Nanobody variants against the SH2 domain of human tensin-4

Target, the tensin-4 SH2 domain: WFKPNITREQAIELLRKEEPGAFVIRDSSSYRGSFGLALKVQEVPASAQSRPGEDSNDLIRHFLIESSAKGVHLKGADEEPYFGSLSAFVCQHSIMALALPCKLTIPQ

Starting nanobody binder, numbered sequentially: EVQLVESGGGLVKPGGSLRLSCAASGFTIGDYAMAWFRQAPGKEREFVSAINFLGRTKYADSVKGRFTISRDNAKNSLYLQMNSLRAEDTAVYYCARSDWDNLQRYDRLYDYWGQGTLVTVSS

A model of the two together, with the target as the first chain:
């Protein structure tokens, strides 16, 4: 699931045909010490029907994960703990969604 | 092209109300995290409120209970209902969009900004 060198657009393309819960984590070139999580969600909000002809791009959501001396953290999610590693973050979010819209599905 | 155009600012007396609007073009507003920021003369730009694609919201403590962020996907517009206005609410108010779905109070994580609309709260 860790693909540090892909772009946002490449992450979208990887997930376009995947099932909900499919994800990829990349480096964020815009924010030092951050990762980008791309996640395929199961259901689009009512706004999904406001753009006729659009494919499932709205089903692929993007979250910043901050890495600092405190650990790995979903940025802006005050209710979430800091994790010791990106792997620990992924593992816990595969068990419970916490502040994510759905659980992560760990690929085989 | 992504564009954000704020409107609805003006002069209002303390205790009054205003509703700010932000018309979005080039994208569907409900698909992104959107925010209001404000900047008073001589001060740094300050977070006011944010809403994400799920409709979850965050407010600055100074406006909580008085301001309400909302959106209308049919009109592709973001709103800020401002009640019980105070002199310290005087500022230029900016609409912003992030490419990230996190609810963020840090302005550097917002990628697109409007020109701003002035709100003056004065007797």
């Amino acid at each position: 699931w860790f693909k540090p060198n892909i772009t946002r657009e490449q992450a979208i393309e990887l997930l376009r045909k995947e099932e909900p819960g499919a994800f990829v984590i990349r480096d964020s070139s815009s924010y030092r010490g951050s990762f980008g999580l791309a996640l395929k969600v199961q259901e689009v909000p009512a706004s999904a029907q406001s753009r006729p002809g659009e494919d499932s791009n709205d089903l692929i959501r993007h979250f910043l994960i901050e890495s600092s001396a405190k650990g790995v953290h979903l940025k802006g999610a005050d209710e979430e703990p800091y994790f010791g590693s990106l792997s620990a973050f992924v593992c816990q979010h595969s068990i419970m969604a916490l502040a994510l819209p759905c659980k992560l599905t760990i690929p085989q | 092209e992504v564009q954000l155009v704020e409107s609805g600012g003006g002069l209002v007396k303390p205790g009054g109300s205003l509703r700010l609007s932000c018309a979005a073009s080039g994208f569907t507003i409900g698909d992104y995290a959107m925010a209001w920021f404000r900047q008073a003369p001589g001060k740094e730009r300050e977070f006011v409120s944010a809403i994400n694609f799920l409709g979850r919201t965050k407010y600055a403590d100074s406006v909580k209970g008085r301001f309400t962020i909302s959106r209308d996907n049919a009109k592709n517009s973001l709103y800020l209902q401002m009640n019980s206005l105070r002199a310290e609410d005087t500022a230029v108010y900016y609409c912003a969009r992030s490419d990230w779905d996190n609810l963020q109070r840090y302005d550097r994580l917002y990628d697109y900004w409007g020109q701003g609309t002035l709100v003056t709260v004065s007797s």

All structures and effects described here come from computation, not from experiment.

Design 1. The binder swap p.Asp111Ala replaces a CDR3 aspartate that has no steady contact with the target. It is predicted to stabilize the complex, and this design becomes the current lead. Alanine makes no lasting contact either, so the contacts do not explain the gain.

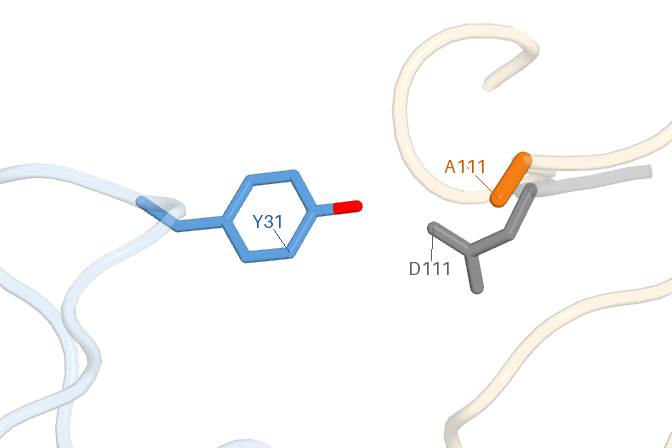
The swap p.Asp111Ala is shown with target Tyr31, the old side chain in gray, the new in orange and the target residue in blue. In every panel, a dashed line is a polar contact in that particular model; the text follows the consensus of the predictions, so the two can differ.

Design 2. In p.Leu103Phe + p.Arg108Ser + p.Leu109Gly, three CDR3 residues change. Leu103 grazes target Gly76, the Arg108 backbone hydrogen-bonds to target Tyr31, and Leu109 rests against target Tyr31, Leu64 and Lys75. The modelled interaction gets much weaker. Phe103 remains peripheral, Ser108 and Gly109 only brush Tyr31, and binder Lys58 loses a hydrogen bond while Gln104 gains one. Lost Leu109 packing is a plausible cause, though it is not isolated.

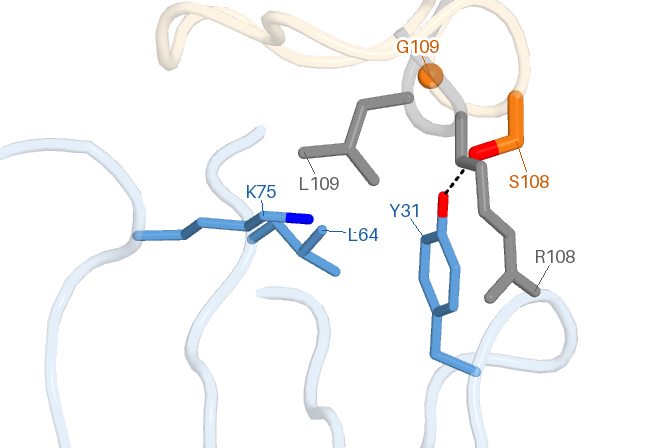
The swaps p.Arg108Ser + p.Leu109Gly appear with target Tyr31, Leu64 and Lys75.

Design 3. The swap p.Trp100Asn replaces a CDR3 ring lying against target Tyr31, Gly36, His62, Phe63 and Leu64. It is expected to reduce affinity sharply. The binder can no longer be placed reliably, probably because a small amide cannot cover this broad, largely nonpolar surface.

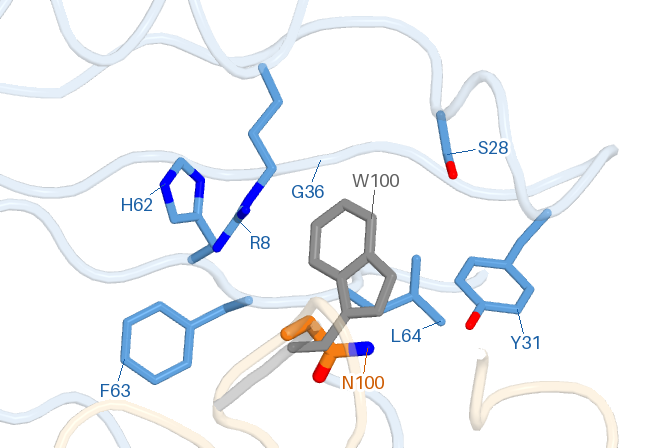
The swap p.Trp100Asn appears with target residues including Tyr31, His62, Phe63 and Leu64.

Design 4. With p.Asp101Trp, CDR3 exchanges an aspartate that lies along target Arg61, His62 and Phe63, forming a salt bridge to Arg61 and hydrogen bonds to the His62 backbone. The swap is predicted to destabilize the complex severely. No dependable binding geometry emerges. Tryptophan cannot supply the negative charge and may also be too bulky.

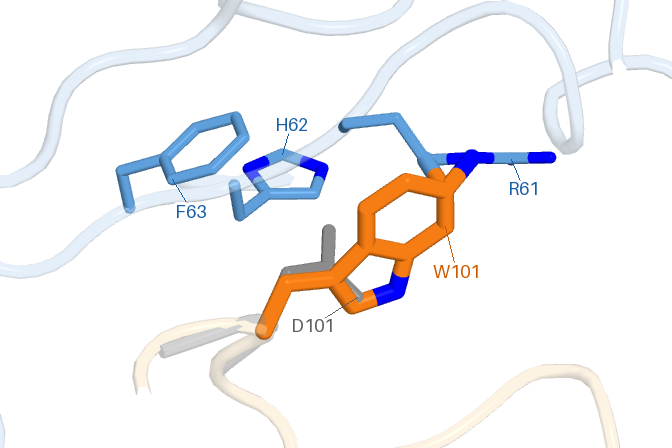
The swap p.Asp101Trp appears with target Arg61, His62 and Phe63.

Design 5. The swap p.Leu109Ile reshapes the CDR3 side chain touching target Tyr31, Leu64 and Lys75. Predicted binding is essentially unchanged, and the current lead stays. Ile109 keeps only the Leu64 contact, and binder Asp101 loses its packing against target His62. Similar size and hydrophobicity apparently suffice.

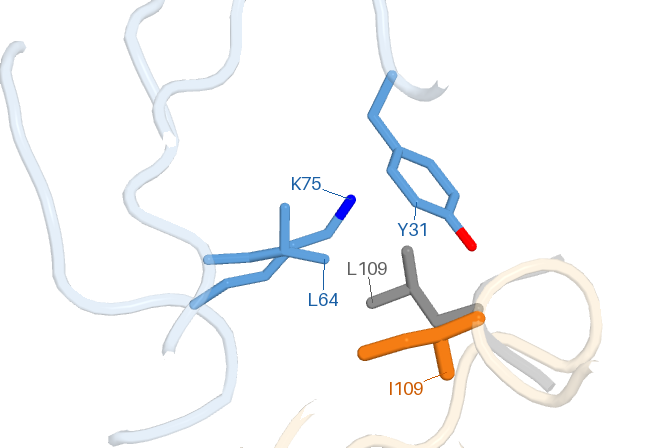
The swap p.Leu109Ile appears with target Tyr31, Leu64 and Lys75.

Design 6. In CDR1, p.Gly30Asn adds a side chain where glycine just reaches target Ala48. It is expected neither to help nor to hurt, and is not kept. Asn30 meets target Ser47 and Ala48 and hydrogen-bonds to the Ser47 backbone, while binder Gln104 loses packing against target Lys75. These effects may cancel.

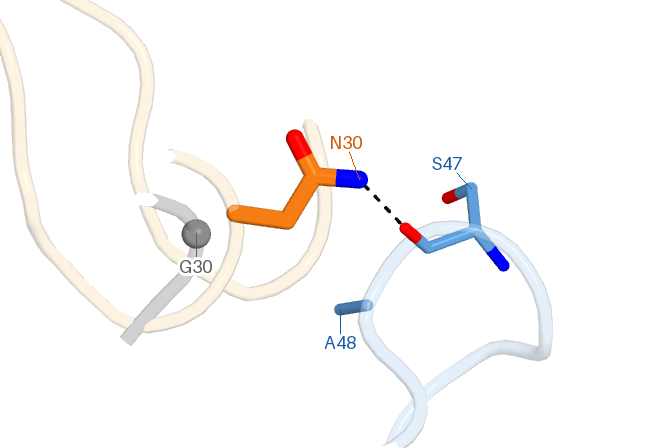
The swap p.Gly30Asn appears with target Ser47 and Ala48.

Design 7. The combination p.Arg56Leu + p.Asp101Leu + p.Arg108Tyr alters CDR2 Arg56, which skims target Ala99, along with Asp101, the partner of target Arg61 and His62, and Arg108, whose backbone bonds to target Tyr31. It is predicted to diminish binding greatly. The binder's placement becomes uncertain. Losing Asp101 could account for this, as design 4 suggests, although the other swaps may contribute.

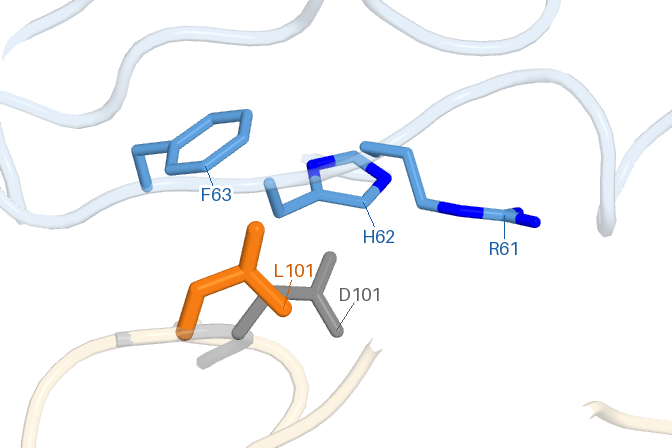
The swap p.Asp101Leu appears with target Arg61, His62 and Phe63.

Design 8. The swap p.Asp31Leu replaces a CDR1 aspartate that forms a salt bridge with target Arg51, sits near target Asp58 and bonds through its backbone to target Arg61. The modelled interaction gets much stronger, and the swap joins p.Asp111Ala in the current lead. Leu31 keeps the backbone bond and settles against target Ala48 and Asp58. Replacing repulsion between two acids with packing probably outweighs the lost salt bridge.

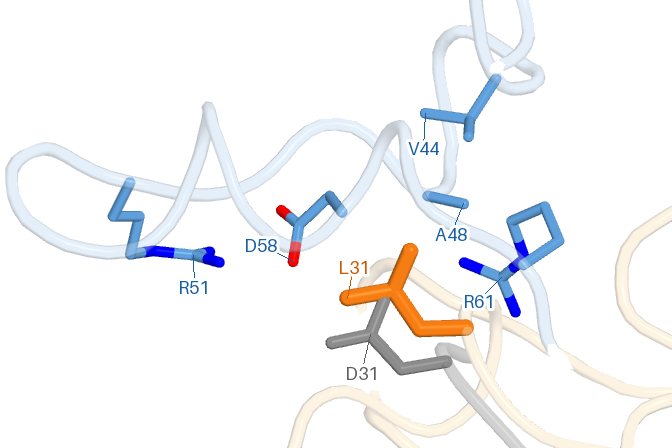
The swap p.Asp31Leu appears with target Val44, Ala48, Arg51, Asp58 and Arg61.

Design 9. In p.Asn102Val, the outgoing CDR3 asparagine touches target Phe63, Leu64 and Lys75 and hydrogen-bonds to the backbones of the latter two. The swap is expected to hurt badly. Val102 makes only glancing contact with Leu64 and Lys75. Its side chain cannot form hydrogen bonds, which likely leaves those backbone groups without a partner.

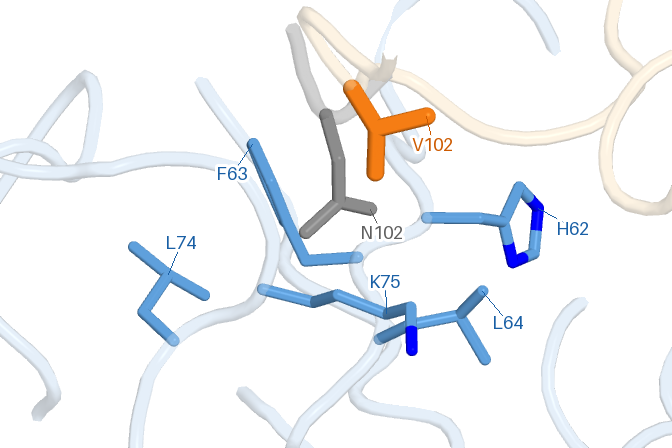
The swap p.Asn102Val appears with target residues including Phe63, Leu64 and Lys75.

Design 10. The set p.Phe53Leu + p.Arg108Lys + p.Leu109Ser changes a CDR2 ring seated on target Val44, Pro45, Arg61 and Pro101. It also changes Arg108, now only grazing target Tyr31, and Leu109, against target Tyr31, Leu64 and Lys75. Together the swaps are expected to reduce affinity. Leu53 misses Pro101, Lys108 stays marginal, and Ser109 scarcely reaches Tyr31 and Lys75. Thinner nonpolar packing at either 53 or 109 may be responsible.

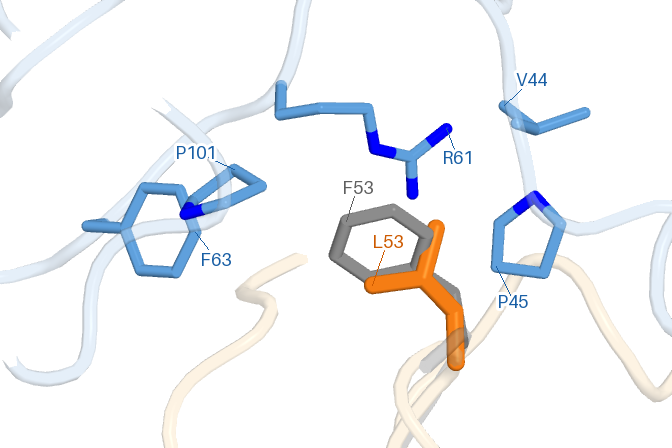
The swap p.Phe53Leu appears with target Val44, Pro45, Arg61, Phe63 and Pro101.

Design 11. The swap p.Leu109Ile returns, now alongside binder Leu31, at the leucine contacting target Tyr31, Leu64 and Lys75. The modelled interaction holds steady, and leucine is retained. This time isoleucine preserves all three contacts, supporting the inference that either isomer fits.

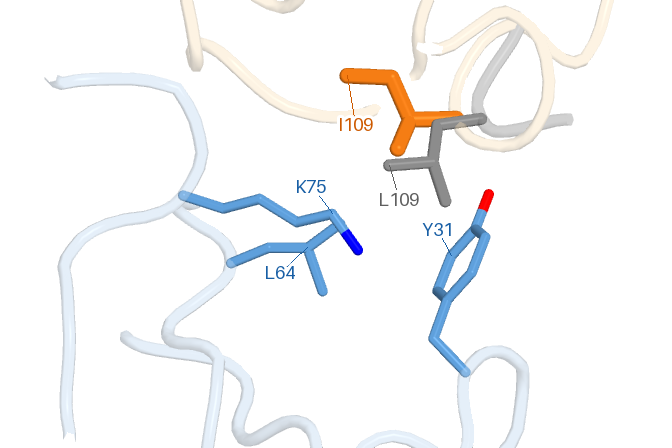
The swap p.Leu109Ile is drawn with target Tyr31, Leu64 and Lys75.

Design 12. In p.Phe53Trp + p.Gln104Leu + p.Tyr106Asp, the ring on target Val44, Pro45, Arg61 and Pro101 changes along with two CDR3 residues. Gln104 brushes target Leu64 and Lys75, and Tyr106 leans on that lysine. The trio is predicted to boost binding, and all three swaps enter the current lead. Trp53 additionally reaches target Val41, Leu104 lies against Lys75, and Asp106 grazes target Tyr31. Binder Trp100 gains contacts with target Ser28 and Ser30, and binder Thr28 with target Ser50, while a few others disappear. Broader nonpolar packing may explain the gain, but no single swap can be credited.

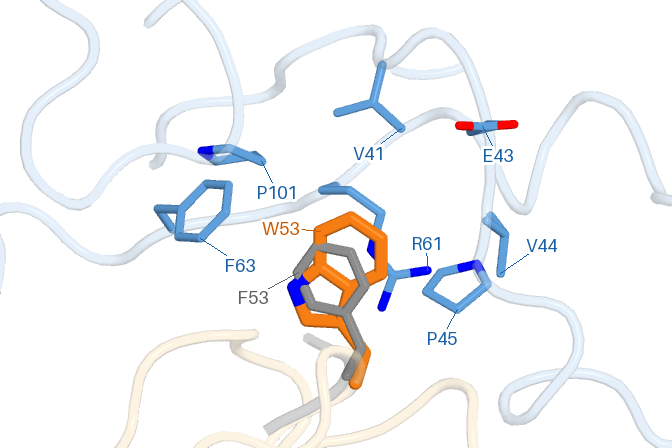
The swap p.Phe53Trp appears with target residues including Val41, Val44, Pro45, Arg61 and Pro101.

Design 13. The swaps p.Arg56Ser + p.Leu103Ile + p.Arg105Glu fall at the margins: Arg56 skims target Ala99, Leu103 skims target Gly76, and Arg105 has no stable partner on the target. Expected affinity stays about level, and none is carried forward. Ser56 and Glu105 make no steady contact, and Ile103 lightly touches target Lys75 and Gly76. These positions appear tolerant, even of altered charge.

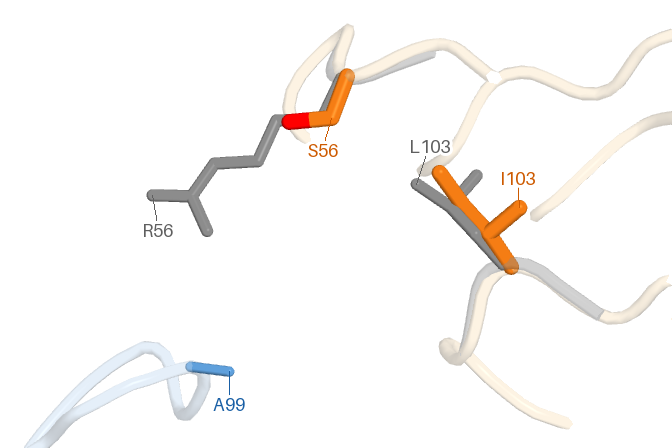
The swaps p.Arg56Ser + p.Leu103Ile appear with target Ala99.

Design 14. With p.Asn102Tyr, a ring replaces the amide bonded to the backbones of target Leu64 and Lys75. This is predicted to destabilize the complex greatly. Tyr102 lies against target Gly76 and Ala77 instead and makes neither bond. As with valine, the missing hydrogen bonds are the likely cause.

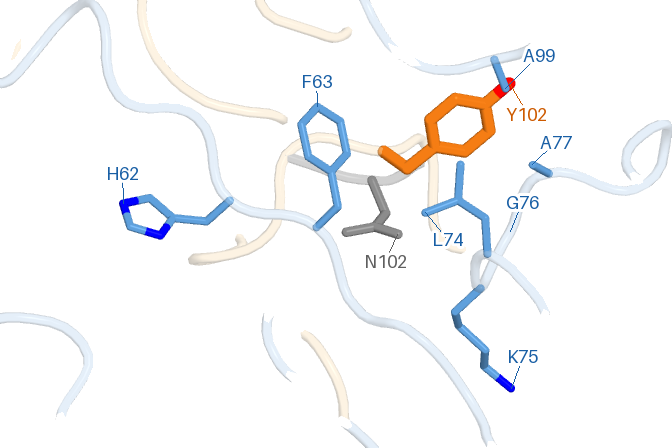
The swap p.Asn102Tyr appears with target residues including Phe63, Lys75, Gly76 and Ala77.

Design 15. The set p.Gly30Ser + p.Leu54Tyr + p.Leu109Glu spans all three CDRs. Gly30 grazes target Ser47 and Ala48, Leu54 rests on target Pro45, and Leu109 now contacts target Ser30, Tyr31 and Leu64. The modelled interaction gets weaker. The new serine bonds to the Ala48 backbone, and Tyr54 keeps Pro45. Glu109 retains Leu64 and forms a salt bridge with target Lys75, but leaves target Ser30 and Tyr31, while binder Trp100 loses its serine contacts. The added polar bonds seem not to repay the lost packing, though the three effects cannot be separated.

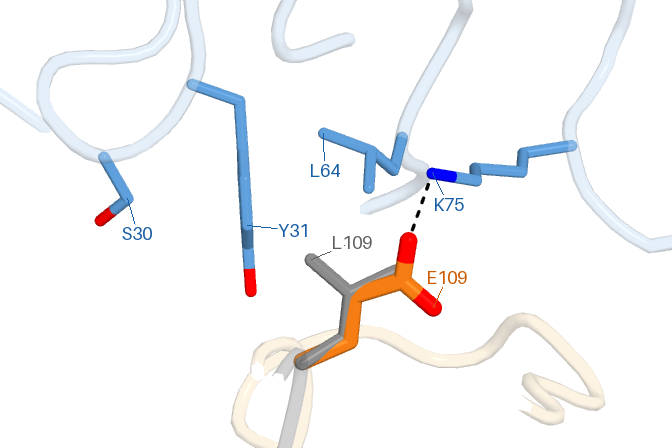
The swap p.Leu109Glu appears with target Ser30, Tyr31, Leu64 and Lys75.

Design 16. In p.Thr28Leu + p.Trp100Gln + p.Asn102Phe, the outgoing CDR1 threonine touches target Ser50. Trp100 covers target Ser28, Ser30, Gly36 and His62 through Leu64, and Asn102 bonds to the target backbone at Leu64 and Lys75. The swaps are predicted to diminish binding steeply. Leu28 shifts to target Arg51, and Gln100 keeps only Leu64 while bonding to the target Phe63 backbone. Phe102 spreads over target Phe63, Leu74, Gly76, Ala77 and Ala99 without either hydrogen bond. Earlier single swaps point to positions 100 and 102 as the probable causes.

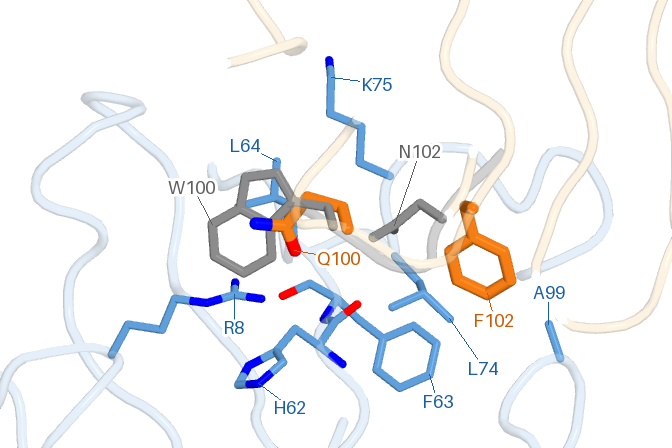
The swaps p.Trp100Gln + p.Asn102Phe appear with target residues including His62, Phe63, Leu64 and Lys75.

The best overall is design 12, which carries p.Asp31Leu + p.Phe53Trp + p.Gln104Leu + p.Tyr106Asp + p.Asp111Ala. Its interface is modelled with confidence, and its predicted binding is far stronger than that of the starting nanobody.

Its sequence: EVQLVESGGGLVKPGGSLRLSCAASGFTIGLYAMAWFRQAPGKEREFVSAINWLGRTKYADSVKGRFTISRDNAKNSLYLQMNSLRAEDTAVYYCARSDWDNLLRDDRLYAYWGQGTLVTVSS

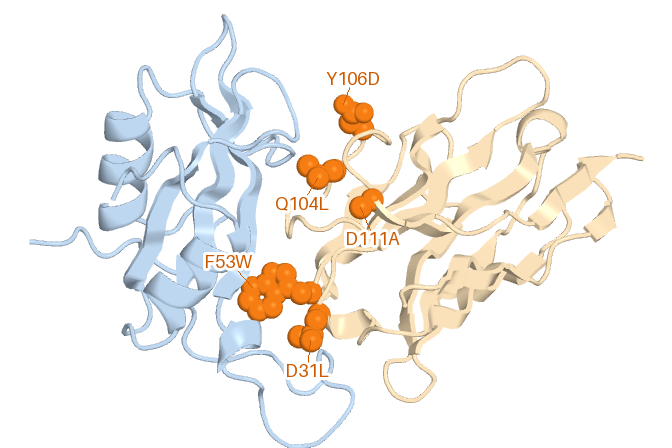
The whole final complex is shown with the target in pale blue, the binder in pale orange and the side chains that differ from the start as orange spheres.

Against this target, the predictions favor a binder built around three consecutive CDR3 residues. Trp100 supplies a broad aromatic surface, Asp101 pairs with target Arg61 and the His62 backbone, and Asn102 offers an amide to the target backbone at Leu64 and Lys75. Around this core they favor leucine at binder position 31 and leucine or isoleucine at 109. A large aromatic residue at 53 and leucine at 104 also appear suitable, although that evidence comes only from combined swaps. Alanine is preferred to aspartate at 111 for no evident structural reason.

The predictions argue against replacing any of the three core residues, against placing an acid beside target Asp58 and, less certainly, against small or charged side chains at binder position 109. An added hydrogen bond or salt bridge does not by itself promise higher predicted affinity, particularly when it costs existing packing.